The target is a BON domain-containing protein from Burkholderia.

Target sequence: MKSDATLGRDVEQELSRDPAGAAIAIEAADGVVTLTGTVDSMAERRAACGAAWSVKGVREVVDRLTVS

Starting minibinder sequence: QNLKLDFKALGAKAKDLNKISQKLFNKIVRKFKKARKKKKFKPEQEEQALYAIANDAFQEYAEQNGGPMRKYASPFRAVIKLAKKLL

Co-folded model of the target and the binder:
């Protein structure tokens, strides 16, 4: 079972494969991953959420991203 | 890198998924192939396009079928794991 710190790093790593992911802050607690920050498009927002959901151990993604 | 490709092979492997996952897998792959034809992606963008398409398909399904997305977390991971073989 992953710790929150490990889960957060795994999600960060998954998001870092896209340059847009560098602008996203990740918090993980009890399998709930919260994404905050600003992305350039709805497509990038949706991709960030999909990437987070793809990580083993994620039970919920809370999308607090804004598009500018 | 089988850009062109292995849709038939992936379709055969998708038969091992449950019916909801198969339906969403087929939709996701179809939309991804269409997006790839319409726009030339850099390699790093292809994965992100797949994530966006998969997220939308599962979110739409969850909204229509009375459940939050977390209800489909395991189907989502199974589908995305298989679909990433297109990359």
């Amino acid at each position: 079972m992953k710790s929150d710190a490990t889960l957060g790093r795994d999600v960060e790593q998954e998001l870092s494969r896209d340059p847009a992911g560098a602008a996203i802050a990740i918090e993980a607690a009890d399998g709930v991953v919260t994404l905050t920050g600003t992305v350039d498009s709805m497509a990038e927002r949706r991709a960030a959420c999909g990437a987070a959901w793809s990580v083993k151990g994620v039970r919920e993604v809370v999308d607090r991203l804004t598009v500018s | 890198q089988n850009l062109k490709l292995d849709f038939k092979a992936l379709g055969a492997k998708a038969k091992d998924l449950n019916k909801i996952s198969q339906k969403l897998f087929n939709k996701i792959v179809r939309k991804f192939k269409k997006a790839r034809k319409k726009k030339k992606f850099k390699p790093e963008q292809e994965e992100q396009a797949l994530y966006a398409i998969a997220n939308d398909a599962f979110q739409e399904y969850a909204e229509q079928n009375g459940g939050p997305m977390r209800k489909y977390a395991s189907p989502f991971r199974a589908v995305i794991k298989l679909a990433k073989k297109l990359l």

All structures and binding effects here are computed predictions, not laboratory measurements.

## Mutant 1

Is predicted binding gained or reduced with E47R and M69V in the binder? Gained, and this mutant becomes the running best. Binder E47 pairs with target R17 but sits near the negative E14. Arginine reverses that arrangement, forming salt bridges with target E14 and D18 despite the nearby R17. Valine keeps methionine's contact with target W53, which binder F58 now also touches. The charge swap plausibly helps, though neither change is tested alone.

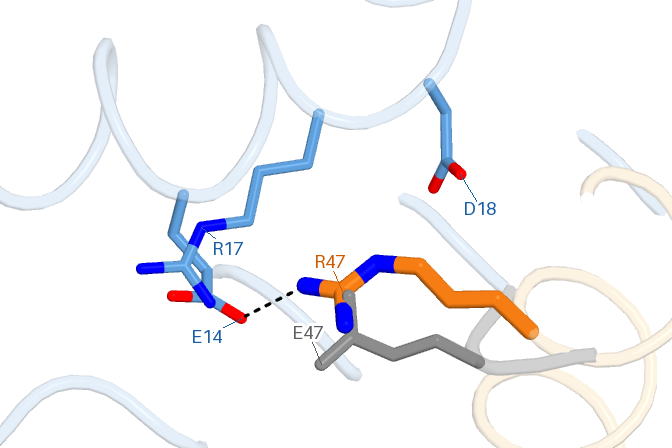
E47R beside target E14, R17 and D18, with the old side chain gray, the new one orange and target residues blue. These views use one predicted model apiece and draw its polar contacts as dashes; the description keeps to bonds found in a majority of the models.

## Mutant 2

Do Q48E and R77M strengthen the binder's modelled hold? No, it gets much weaker, and no reliable complex emerges. In the running best, R77 hydrogen-bonds to the target backbone at W53, V55 and V58, which methionine's side chain cannot do. Q48E also puts a negative charge by target E44, so either change could be responsible.

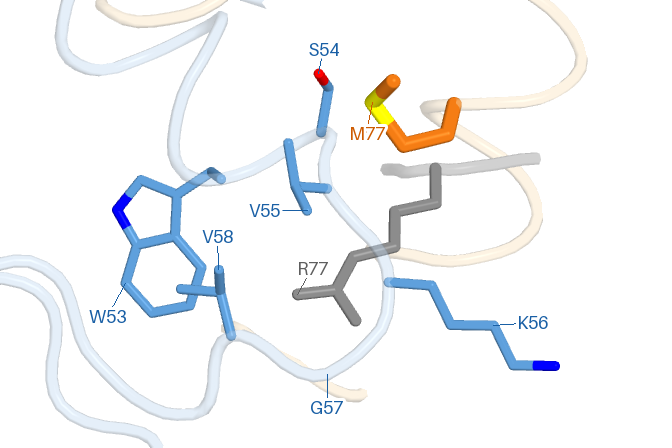
R77M overlaid on the earlier pose, with target residues W53 through V58.

## Mutant 3

What happens to predicted affinity when R47T and Q48A are introduced? It holds about steady, and neither change is kept. Threonine gives up the salt bridges to target E14 and D18, while position 48 trades target E44 for D18. Binder Y51 gains packing and a hydrogen bond to target S54, which may compensate.

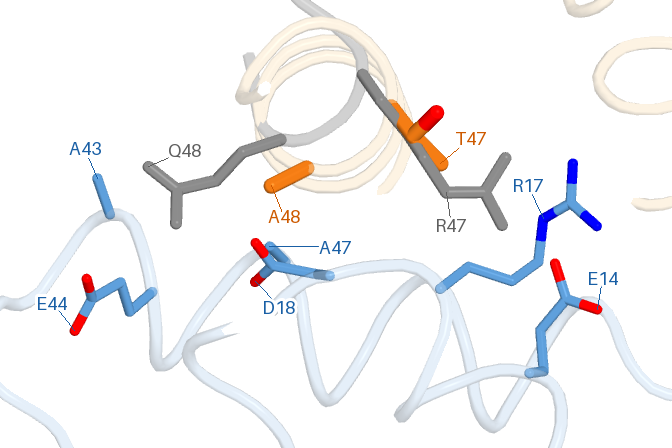
R47T and Q48A near target E14, R17, D18 and E44.

## Mutant 4

Is computed binding gained or reduced with D56E and Q59N? Sharply reduced, with no dependable placement on the target. Binder D56 forms a salt bridge with target R46, whereas Q59 only grazes target W53. Glutamate keeps the charge but is longer, so the bridge's geometry may matter, although Q59N could contribute.

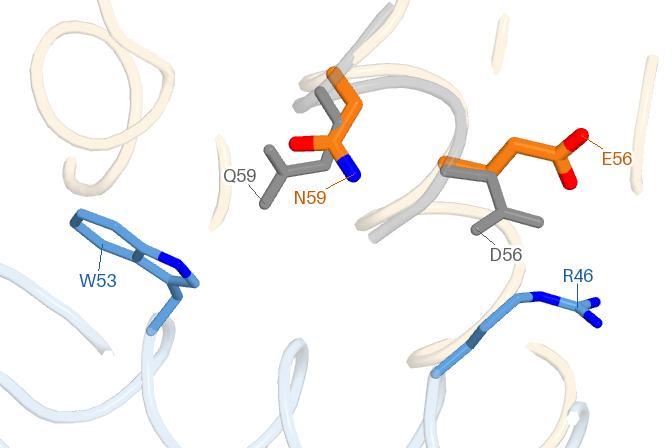
D56E and Q59N overlaid on the earlier pose, with target R46 and W53.

## Mutant 5

Do R47Y and A52S tighten the predicted grip? No, it stays roughly where it was, and the running best stands. Tyrosine rests against target R17 without arginine's salt bridges, and serine touches target A47 but no longer R46. New packing, of binder Y51 against target G50 and binder I80 against target S54, may offset those losses.

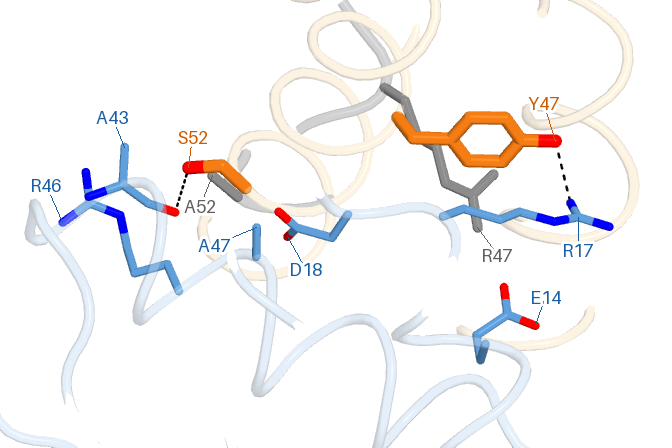
R47Y and A52S near target E14, R17, R46 and A47.

## Mutant 6

What happens to expected affinity with R47E and F76R? It falls steeply, leaving the binder's position uncertain. Binder F76 lies against target G50, W53 and S54, a surface that probably suits a flat ring better than a flexible, charged chain. R47E also restores the starting design's negative charge near target E14.

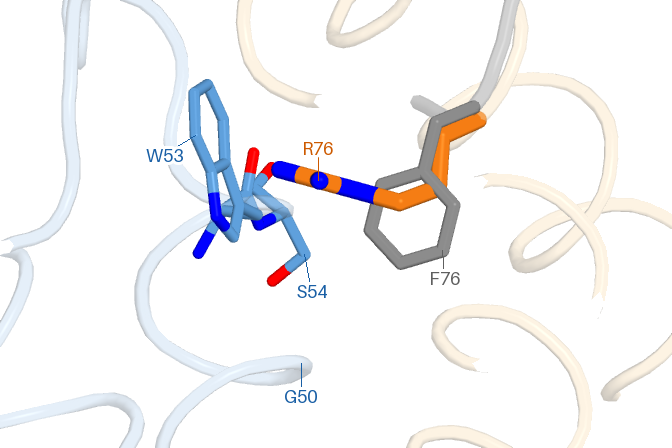
F76R overlaid on the earlier pose, with target G50, W53 and S54.

## Mutant 7

Is modelled binding gained or reduced with Y51K and F76W? Greatly reduced, and no convincing complex forms. Binder Y51 hydrogen-bonds to target E14 and covers the small target residues A47 and A51. Lysine lacks the ring for that packing, while tryptophan at 76 may be too bulky beside target W53.

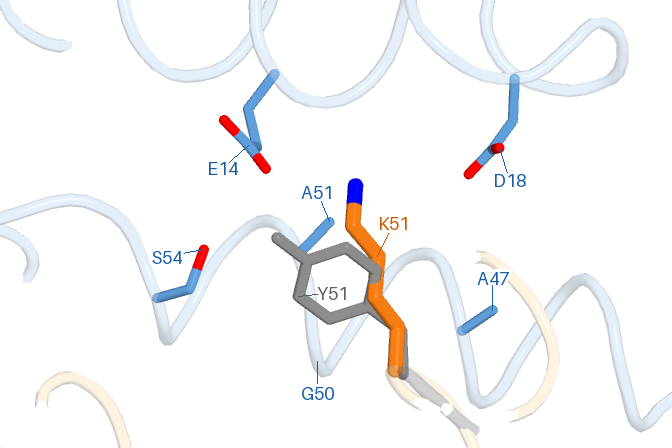
Y51K overlaid on the earlier pose, with target E14, A47, A51 and S54.

## Mutant 8

Do F58Y and R70E strengthen the computed hold on the target? No, it becomes far weaker, with no trustworthy binding mode. Both original residues touch target W53, and binder R70 also forms a salt bridge with target E60. Glutamate would turn that attraction into repulsion, though the added hydroxyl at 58 may also cost something.

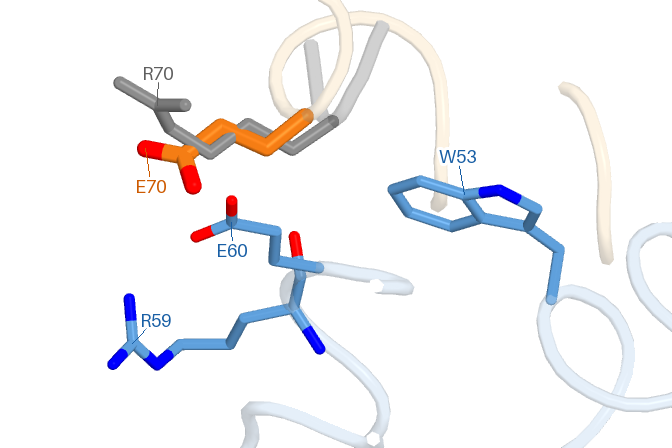
R70E near target W53, R59 and E60.

## Mutant 9

What happens to predicted affinity when K40L and F76Y go in? It rises, and both changes join the running best. Tyrosine preserves the ring's packing against target G50, W53 and S54 and adds a hydrogen bond to the G50 backbone. Binder Y51 also picks up contacts with target G50 and S54. Loop position 40 has no lasting target contact before or after, making F76Y the likelier, though unproven, cause.

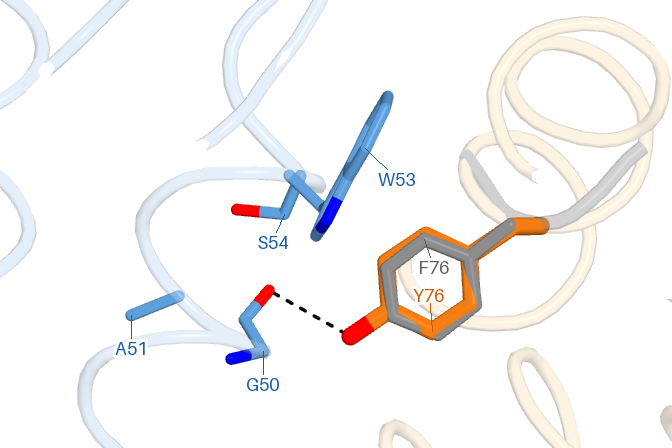
F76Y beside target G50, A51, W53 and S54.

## Mutant 10

Is expected binding gained or reduced with A52L and Y76N? Heavily reduced, and the binder finds no clear seat. Binder A52 fits against target R46 and A47, where leucine may lack room. Asparagine is probably too small to replace the tyrosine ring over target G50 and W53.

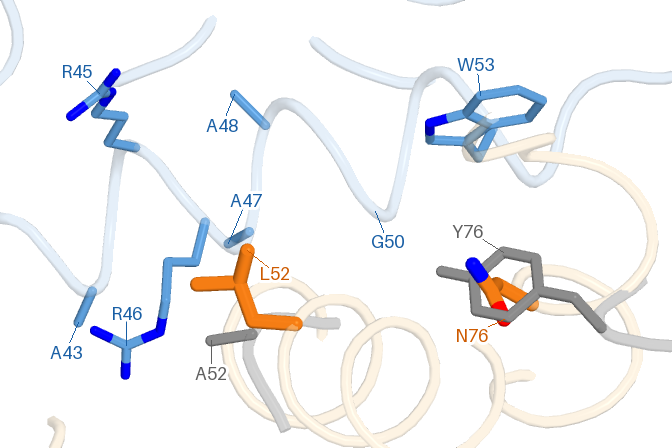
A52L and Y76N overlaid on the earlier pose, with target R46, A47, G50 and W53.

## Mutant 11

Do D56S and R77H strengthen the predicted attachment? No, it gets much weaker, and the complex is poorly defined. Serine cannot keep aspartate's salt bridge to target R46. Histidine, shorter than arginine, probably cannot make the same hydrogen bonds to the target backbone at W53, V55 and V58.

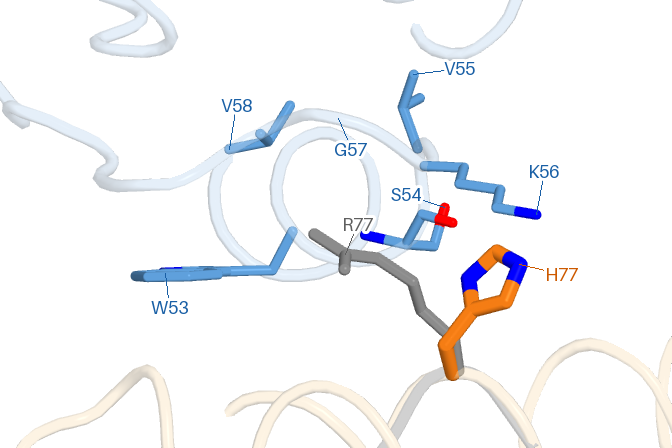
R77H overlaid on the earlier pose, with target residues W53 through V58.

## Mutant 12

How does computed affinity respond to A52D and R77Q? It drops sharply, with no credible bound arrangement. Aspartate brings charge and bulk to alanine's spot against target R46 and A47. Glutamine can donate hydrogen bonds, but may lack the reach and charge that suit arginine to the target backbone around V55.

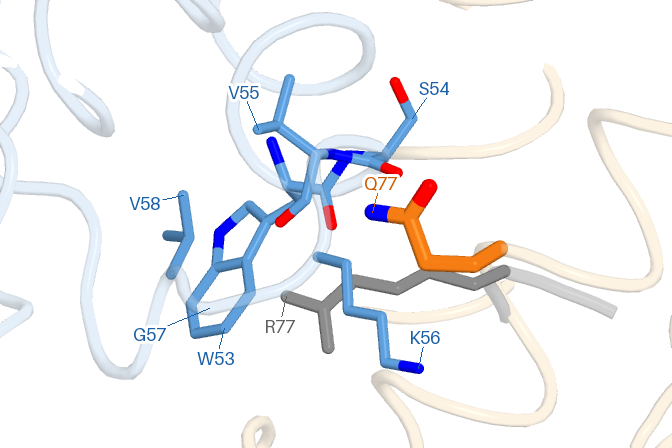
R77Q overlaid on the earlier pose, with target residues W53 through V58.

## Mutant 13

Is predicted binding gained or reduced with V69I and Y76E? Strongly reduced, and the docking becomes unreliable. Both original side chains touch target W53. Isoleucine is a modest step from valine, so suspicion falls more on glutamate, which replaces an aromatic ring and its hydrogen-bond donor with a negative charge.

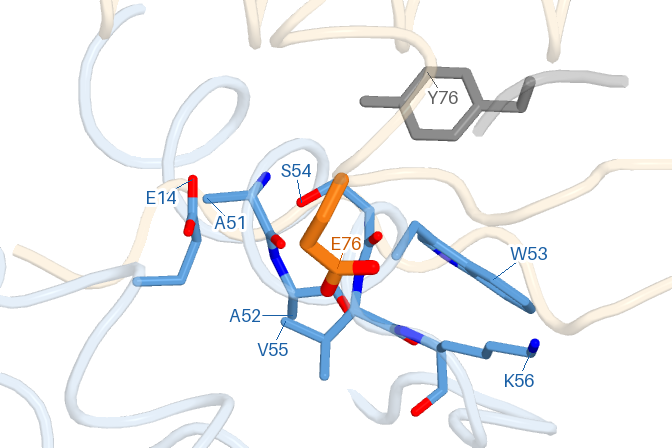
Y76E overlaid on the earlier pose, with target A51, W53 and S54.

## Mutant 14

Do P43S, E46K, Q48L and V69M strengthen the modelled hold? Yes, and together they make the new running best. Leucine keeps glutamine's contact with target E44 but loses A47, while the restored methionine still meets target W53. Binder positions 43 and 46 have no persistent target contact before or after. Elsewhere, binder F41 now reaches target A43, and binder R47 leans on target D18. That packing may help, but the contacts single out no one change.

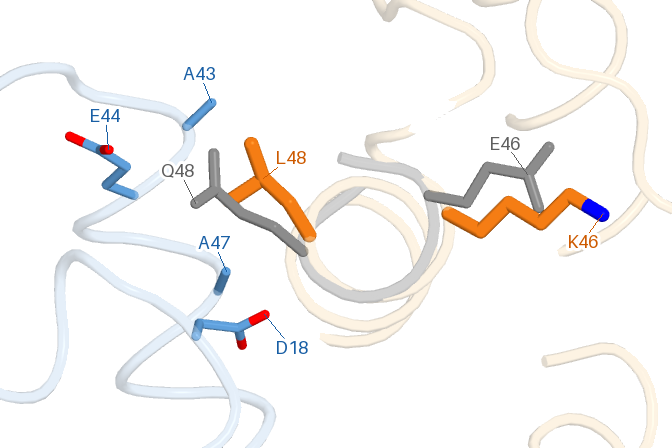
Q48L and E46K, with target D18, A43, E44 and A47.

## Mutant 15

What happens to expected affinity with A52V and F58K? It falls a long way, leaving no dependable complex. Binder A52 nestles among target A43, R46 and A47, where even valine may be crowded. Lysine at 58 removes an aromatic partner of target W53.

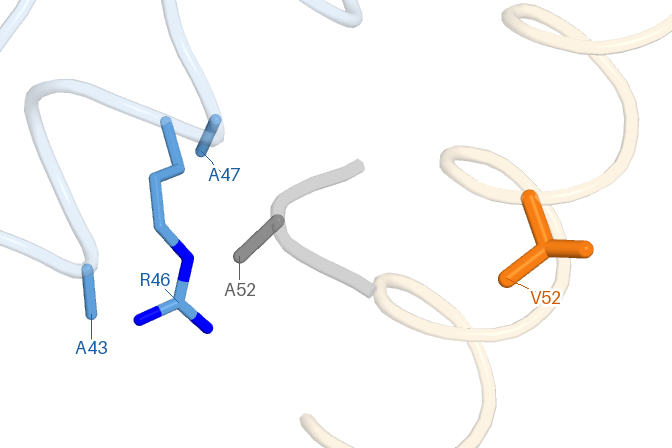
A52V overlaid on the earlier pose, with target A43, R46 and A47.

## Mutant 16

Is computed binding gained or reduced with R47E, N55Q, F58L and M69K? Greatly reduced, and the binder cannot be placed reliably. Binder N55 fits against target R46, C49 and G50 and hydrogen-bonds to the G50 backbone, a fit that the longer glutamine may spoil. The other changes remove the salt bridge to target E14 and alter side chains around target W53, so blame cannot be apportioned.

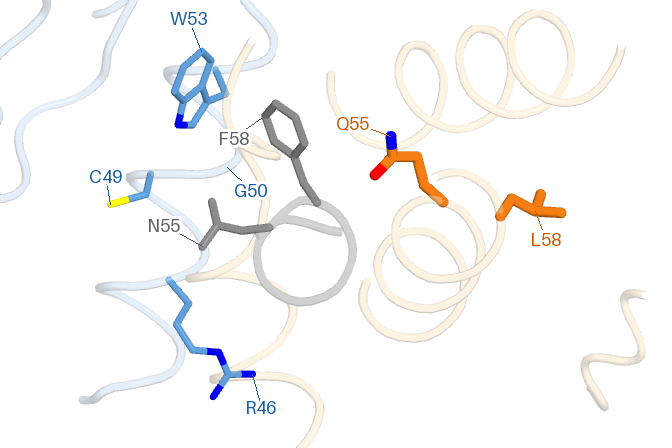
N55Q and F58L overlaid on the earlier pose, with target R46, C49, G50 and W53.

## What the predictions favor

The best design overall is mutant 14, which is predicted to bind far better than the start, in a confidently modelled complex. It carries K40L, P43S, E46K, E47R, Q48L and F76Y.

Final sequence: QNLKLDFKALGAKAKDLNKISQKLFNKIVRKFKKARKKKLFKSEQKRLALYAIANDAFQEYAEQNGGPMRKYASPYRAVIKLAKKLL

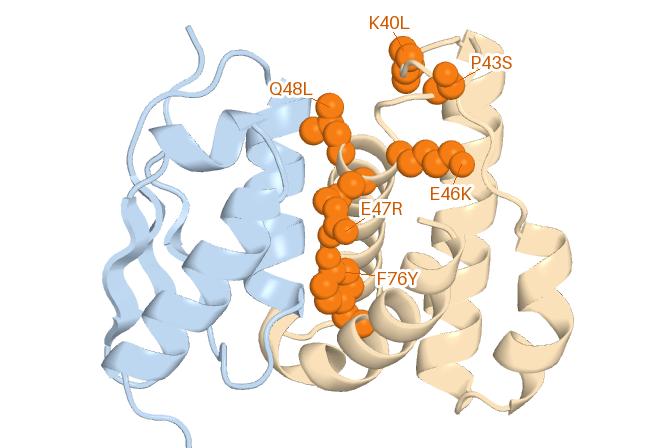
The final complex, with the target pale blue, the binder pale orange and side chains that differ from the start as orange spheres.

The binder's third and fourth helices carry most of the interface. Because changes always come in groups, the preferences at each position are inferences.

At the center, the predictions favor aromatic rings at binder positions 51 and 76, lying over the small residues around target G50, with tyrosine adding hydrogen bonds. They also favor nonpolar packing on target W53, from binder F58 and methionine or valine at 69. Binder position 52 appears to need something small, such as alanine or serine.

Among polar contacts, the favored design keeps binder N55 at the target G50 backbone, D56 opposite target R46, R70 opposite target E60, and R77 at the target backbone around V55. Binder R47 and K84 pair with target E14, though positions 47 and 48 tolerate some variety.

The predictions argue against removing the central rings, adding much bulk at 52, altering the length of D56, replacing R77, or placing acidic side chains opposite target E44 and E60.